# Substitutions in a minibinder directed at Roseivirga thioredoxin

The starting design was an 87-residue minibinder for which no position on its target, thioredoxin from Roseivirga, could be predicted with confidence. The structures and binding outcomes described here all came from computational prediction, not from measurement.

Target sequence: MKGKFDALVSQDQPVLVDFYADWCGPCQMMVPVLKEVAQEMGDRLKVIKVDVDKNQPIAQRFGVRSIPMLILFKSGEIQWKKAGAITKRELTQLLSQV

Starting design: GEKEEIEFMLRIGAEDLIKQAIELIYAIIRFLIIKKDRNSKKLNKEEIEYIKKEIFKKMRRFEFNLNSFIALRRRFRGDEEDEEEQD

Each mutant was made from, and compared with, the best design up to that point, called the parent. Substitutions always refer to the binder and fell in two helices, here called the first and second.

## E2S, A71M and R75W

The variant combining E2S, A71M and R75W was predicted to bind the target worse than the parent. It removed an acid from the first helix and put two bulky hydrophobic side chains on the second, one in place of an arginine. Neither design had a dependable placement, so contacts could not explain the decline.

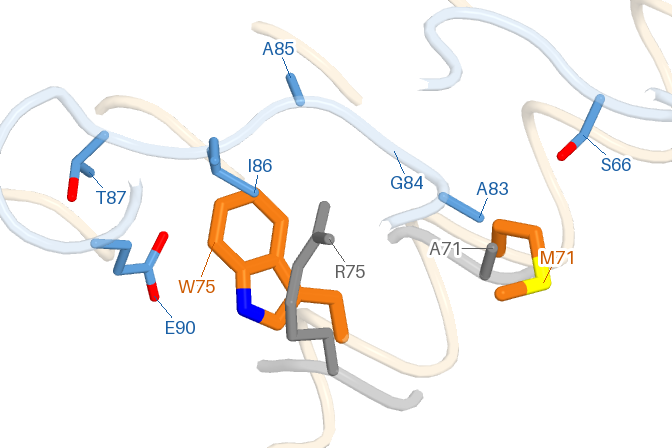
R75W and A71M near target A83, G84, A85 and E90, with old side chains in gray, new ones in orange and target residues in blue. These views use one predicted model apiece and draw its polar contacts as dashes; the text goes by what most predictions agree on, which may be fewer bonds.

## E2L, I12V and D16S

Predicted binding worsened with E2L, I12V and D16S. These changes removed two negative charges from the first helix and shortened a branched side chain by one carbon. The binder's position remained uncertain, and the mutant was discarded.

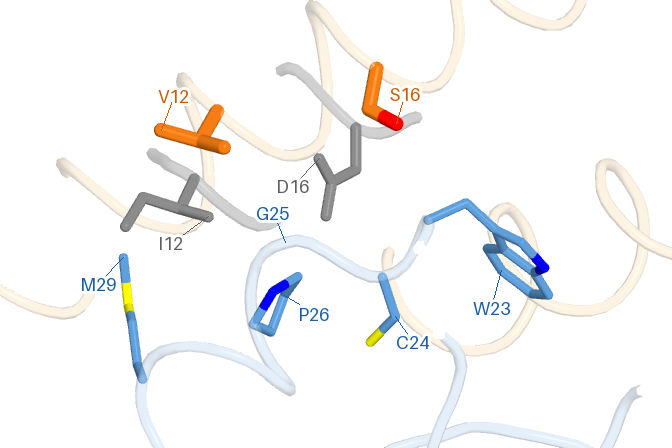
I12V and D16S with target W23, G25, P26 and M29.

## M9H

By the model's reckoning, the M9H variant was a weaker binder than the parent. A flexible, hydrophobic methionine in the first helix became a polar ring. The loss belonged to this one substitution, but no reliable interface was available to account for it.

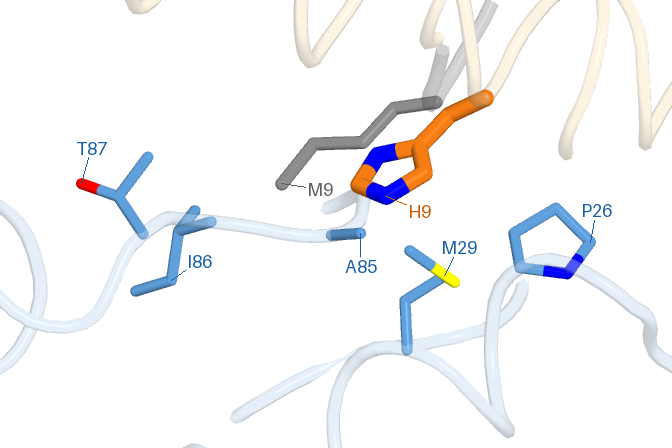
M9H with target P26, M29, A85, I86 and T87.

## E2D, I12R, E63I and F64L

After E2D, I12R, E63I and F64L, the binder was expected to hold the target about as tightly as the parent did. The first helix gained a positive charge, while the second exchanged an acid and an aromatic ring for aliphatic side chains. No clear binding mode emerged, and the parent was kept.

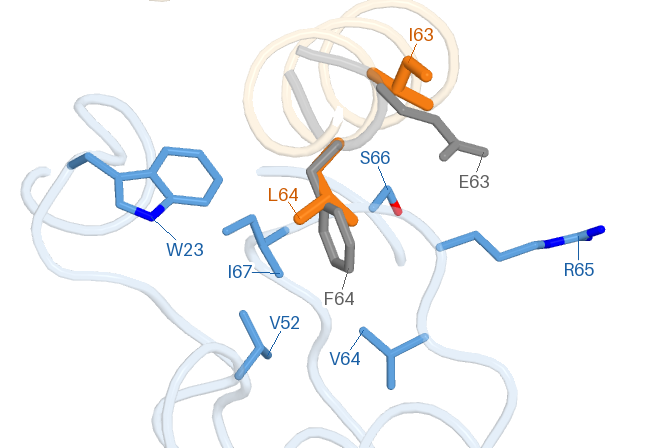
F64L and E63I with target W23, V52, V64, R65 and I67.

## F64M

In the F64M variant, the binder's computed hold on the target was essentially unchanged. Replacing the ring on the second helix with a flexible chain of similar hydrophobicity left the placement unresolved, and the substitution was not retained.

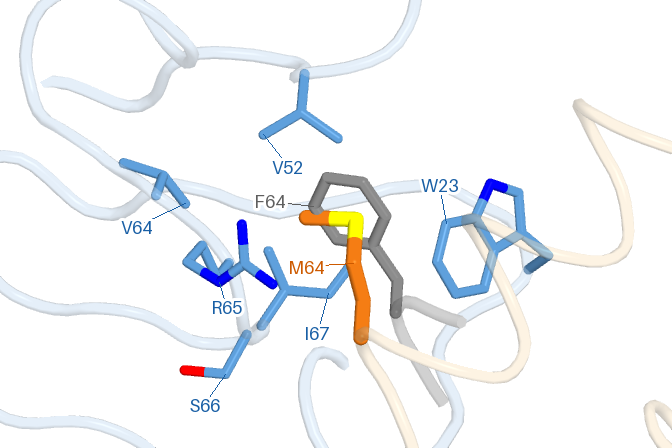
F64M with target W23, V52, V64, S66 and I67.

## E2L, I12V, L72H and R75A

Set against the parent, the mutant carrying E2L, I12V, L72H and R75A was predicted to be worse. On the second helix, a leucine gave way to a ring capable of hydrogen bonding, and an arginine was cut back to a methyl group. With four changes and no settled interface, the cause could not be identified.

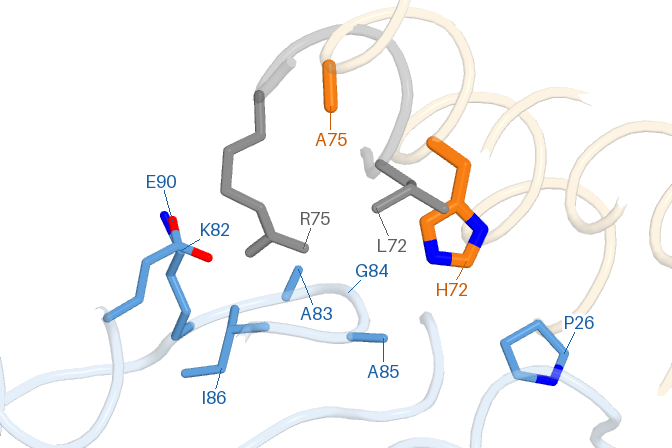
R75A and L72H with target P26, A83, G84, A85 and E90.

## S68T, R75K and F76W

The variant with S68T, R75K and F76W was predicted to bind about as well as the parent. All three were conservative exchanges on the second helix, preserving a hydroxyl, a positive charge and an aromatic side chain, respectively. The binder still had no well-defined site, and none was carried forward.

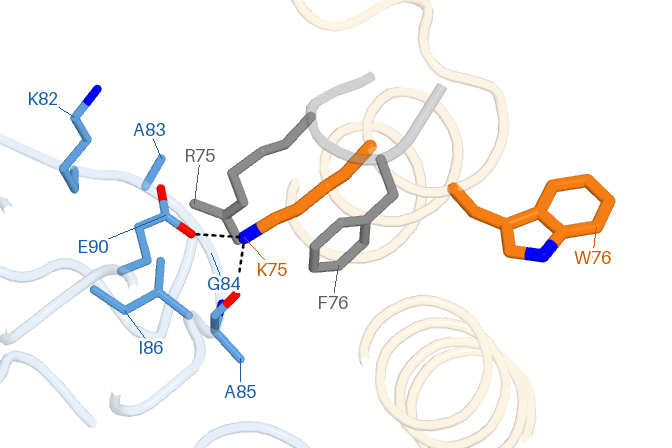
R75K and F76W with target K82, A83, A85 and E90.

## A71R

Modelled binding worsened with A71R. A small hydrophobic residue on the second helix became long and positively charged, although the uncertain placement left the structural reason unknown.

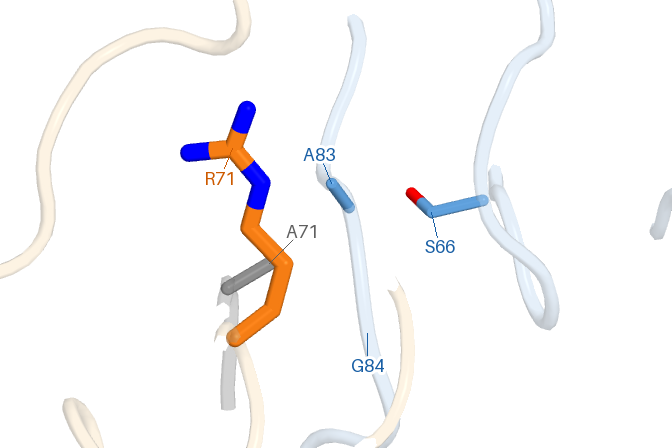
A71R with target S66, A83 and G84.

## E2K, D16E, E63Q and R75E

The model judged the variant with E2K, D16E, E63Q and R75E a weaker binder than the parent. Charges were reversed at binder positions 2 and 75, one acid was lengthened and another was neutralized. There were again no trustworthy contacts to interpret, and the starting design remained the parent.

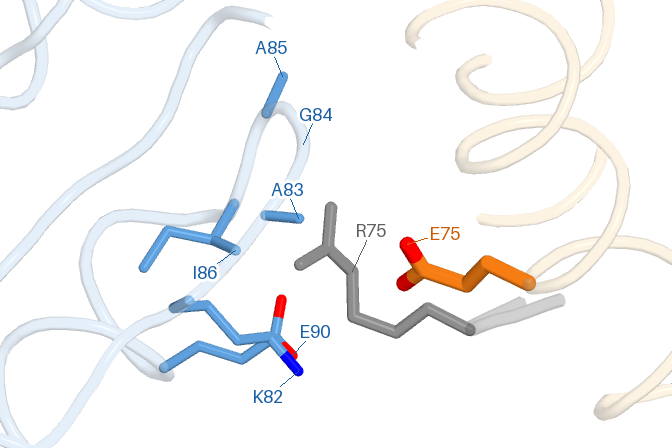
R75E with target K82, A83, A85 and E90.

## F64Y, N65M and L72H

After F64Y, N65M and L72H, the binder was predicted to hold the target far more tightly than the parent did, and it took up a definite position for the first time. All three new side chains, on the second helix, met the target. Binder Y64 lay against target W23, V52 and the loop from V64 to I67, and formed a hydrogen bond with target Q56. Binder M65 rested on target W23, C24 and P26, at the active-site loop. Binder H72 contacted target P26, G84 and A85 and hydrogen-bonded to the backbone of A85.

The chemistry appeared to suit a surface that mixed hydrophobic side chains with accessible polar groups. Methionine could cover the former better than asparagine, while tyrosine and histidine offered hydrogen bonds that phenylalanine and leucine could not. No substitution could be credited individually, and L72H had already appeared in an unfavorable combination. The triple mutant became the parent.

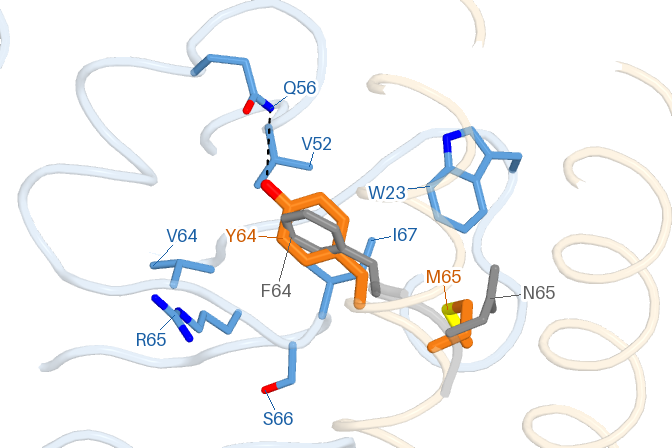
F64Y and N65M with target W23, V52, Q56 and V64 to I67.

## M9F

In the M9F variant, the predicted hold on the target was about the same as the parent's. Binder M9 had lain against target M29, A85, I86 and T87, and phenylalanine kept all of these except T87. This largely hydrophobic patch seemed to accept a ring without rewarding it, and methionine was retained.

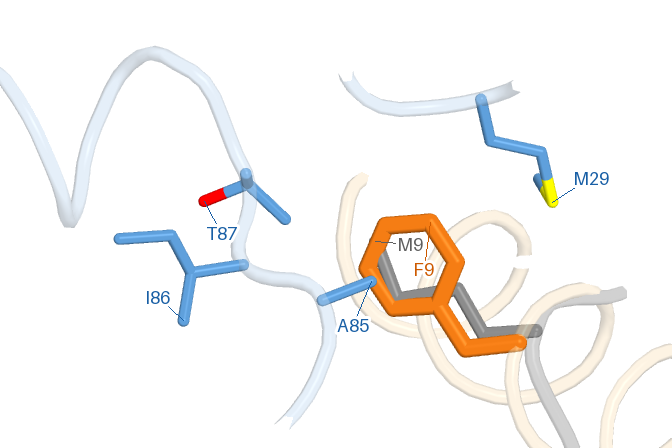
M9F with target M29, A85, I86 and T87.

## E2I, E5K and R75K

Compared with the parent, the mutant combining E2I, E5K and R75K was computed to be far worse. Binder E2 had packed against and hydrogen-bonded to target T87 and formed a salt bridge with target R89, whereas isoleucine made no lasting contact. Binder E5 had only grazed target M29 and T87, and lysine lost even that. Binder K75 kept the arginine's salt bridge to target E90 and no longer lay close to the like-charged target K82, but it lacked the hydrogen bonds to the backbone of target A83 and A85.

Other contacts also disappeared: binder M9 with target T87, binder A71 with target A83, and the salt bridge from binder E63 to target R65. The loss of polar anchors on both helices plausibly loosened the whole interface, since isoleucine cannot pair with a charge and lysine cannot reproduce arginine's spread of hydrogen-bond donors. Their separate contributions were unknown, and the parent was kept.

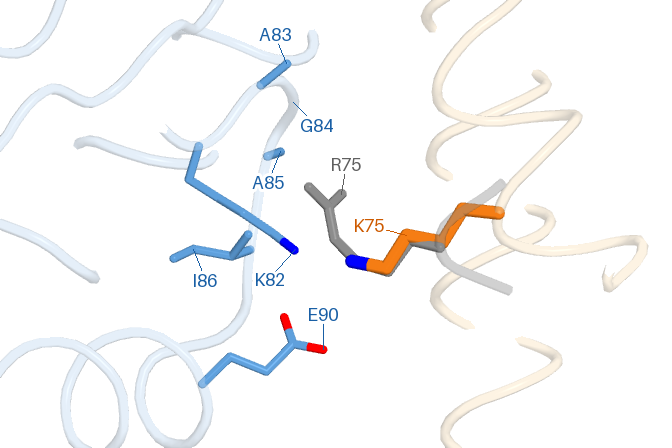
R75K with target K82, A83, A85 and E90.

## A71I

The A71I variant was predicted to bind the target better than the parent. Both alanine and isoleucine contacted A83, on a strand of the target, while on the first helix binder M9 gained target P26 and lost T87. A compact, branched hydrophobic side chain may have covered A83 more fully, although the contacts alone did not establish this. A71I was carried forward.

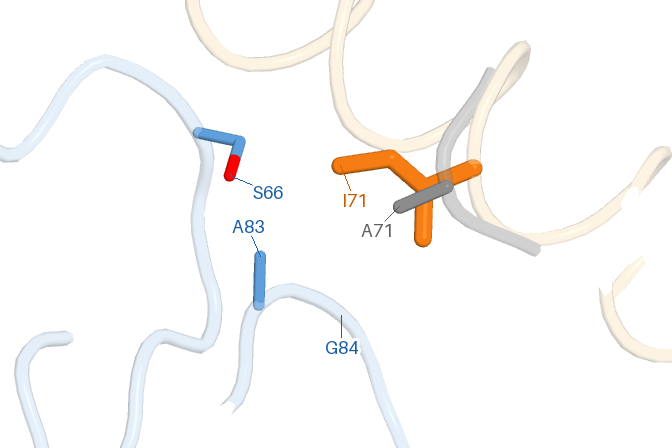
A71I with target S66, A83 and G84.

## F8K, M9H, I12V and E23N

Predicted binding improved with F8K, M9H, I12V and E23N, all on the first helix. Binder K8 stayed against target M29 as phenylalanine had, presumably through its aliphatic stem, and binder V12 preserved the contacts with target G25, P26 and M29. Binder H9 kept target M29 and A85, exchanged P26 for I86, and added a hydrogen bond to the backbone of A85. Binder position 23 made no persistent contact in either form. Elsewhere, binder E5 settled against target T87, and binder Y64 lost its hydrogen bond to target Q56.

The new backbone hydrogen bond was a plausible contributor. However, M9H alone had been unfavorable in the starting design, so any benefit probably depended on an established interface or on the accompanying changes. All four substitutions entered the new parent.

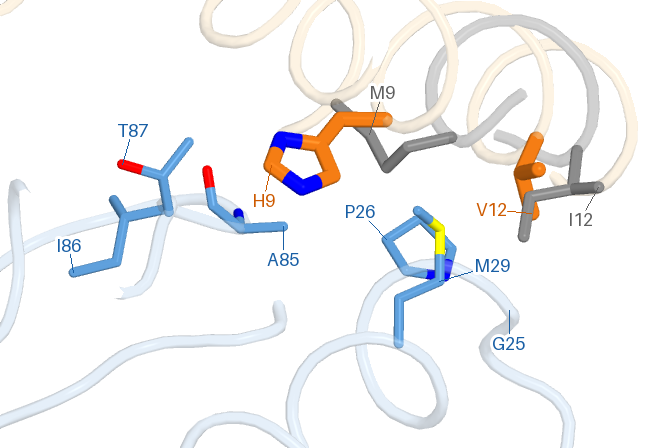
M9H and I12V with target G25, P26, M29, A85 and I86.

## G13T

By the model's estimate, the G13T variant was about as good a binder as the parent. Threonine, like glycine, only brushed target P26 from the first helix, while binder M65 lost target C24 and binder H72 lost P26. The added bulk brought no evident benefit, and glycine stayed.

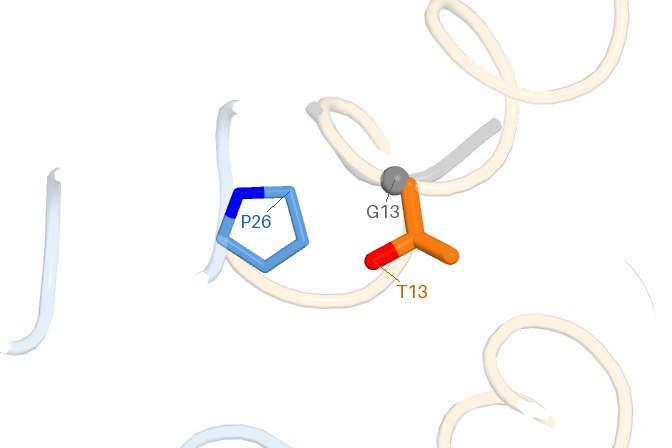
G13T with target P26.

## I6K

After I6K, the binder was expected to grip the target about as tightly as the parent did. A marginal contact from the first helix to target T87 was replaced by a salt bridge to target E90. Such a pairing may gain little when it must compete with water, and the substitution was not adopted.

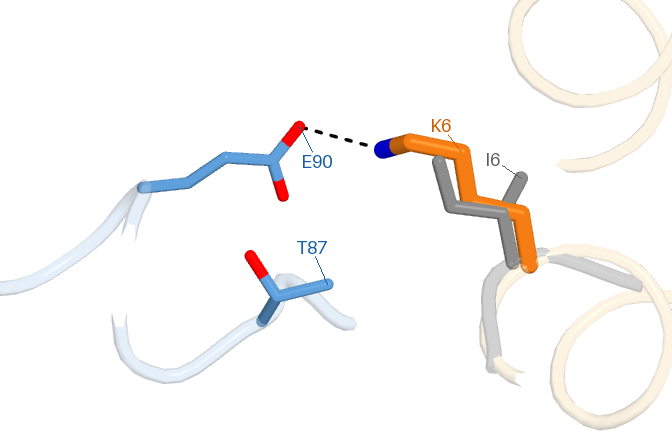
I6K with target T87 and E90.

## I71K

In the I71K variant, the binder's modelled hold on the target was weaker than the parent's. Lysine still reached target A83, but binder R75 lost its hydrogen bond to that residue's backbone, left the vicinity of target K82 and paired with target E90. Binder E2 also came close to the like-charged E90. Together with the earlier A71R result, this suggested that a long, positive side chain was ill suited here, perhaps because it disturbed the neighboring arginine. Isoleucine was retained.

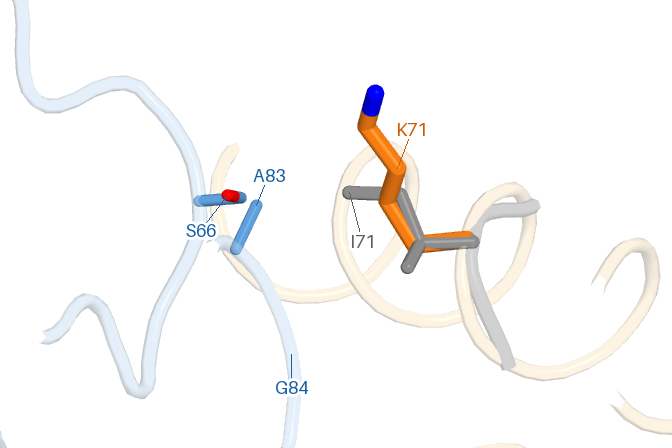
I71K with target S66, A83 and G84.

## The final design

The best design carried F8K, M9H, I12V, E23N, F64Y, N65M, A71I and L72H. It was predicted to bind far better than the starting design, through a confidently modelled interface.

Final sequence: GEKEEIEKHLRVGAEDLIKQAINLIYAIIRFLIIKKDRNSKKLNKEEIEYIKKEIFKKMRRFEYMLNSFIIHRRRFRGDEEDEEEQD

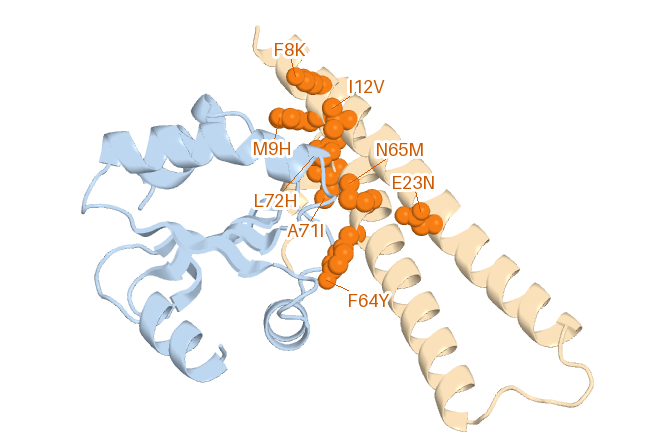
The whole final complex, with the target in pale blue, the binder in pale orange and side chains that differ from the start as orange spheres.

## What the predictions favored

The predictions favored hydrophobic cover for the target's active-site region and adjacent loops. On the second helix, this meant a tyrosine at binder position 64 against target V52 and V64 to I67, a methionine at 65 over target W23, C24 and P26, and a branched hydrophobic residue at 71 on target A83. On the first helix, valine at 12 and the stem of lysine at 8 sufficed against target M29.

Around this core, the favored design offered hydrogen bonds to the target's backbone: binder H9 and H72 to A85, R75 to A83 and A85, D16 to G25, N67 to R65, and S68 to I67. Complementary charges completed the interface, with binder E2, R61 and E63 paired with target R89, D53 and R65, respectively. Most of these roles were inferred from the modelled structure and were not tested singly.

The predictions argued against long, positive side chains at binder position 71, and against giving up the acids at 2 and 5 together with the arginine at 75. A phenylalanine at 9, a threonine at 13 or an added salt bridge from 6 brought no predicted gain.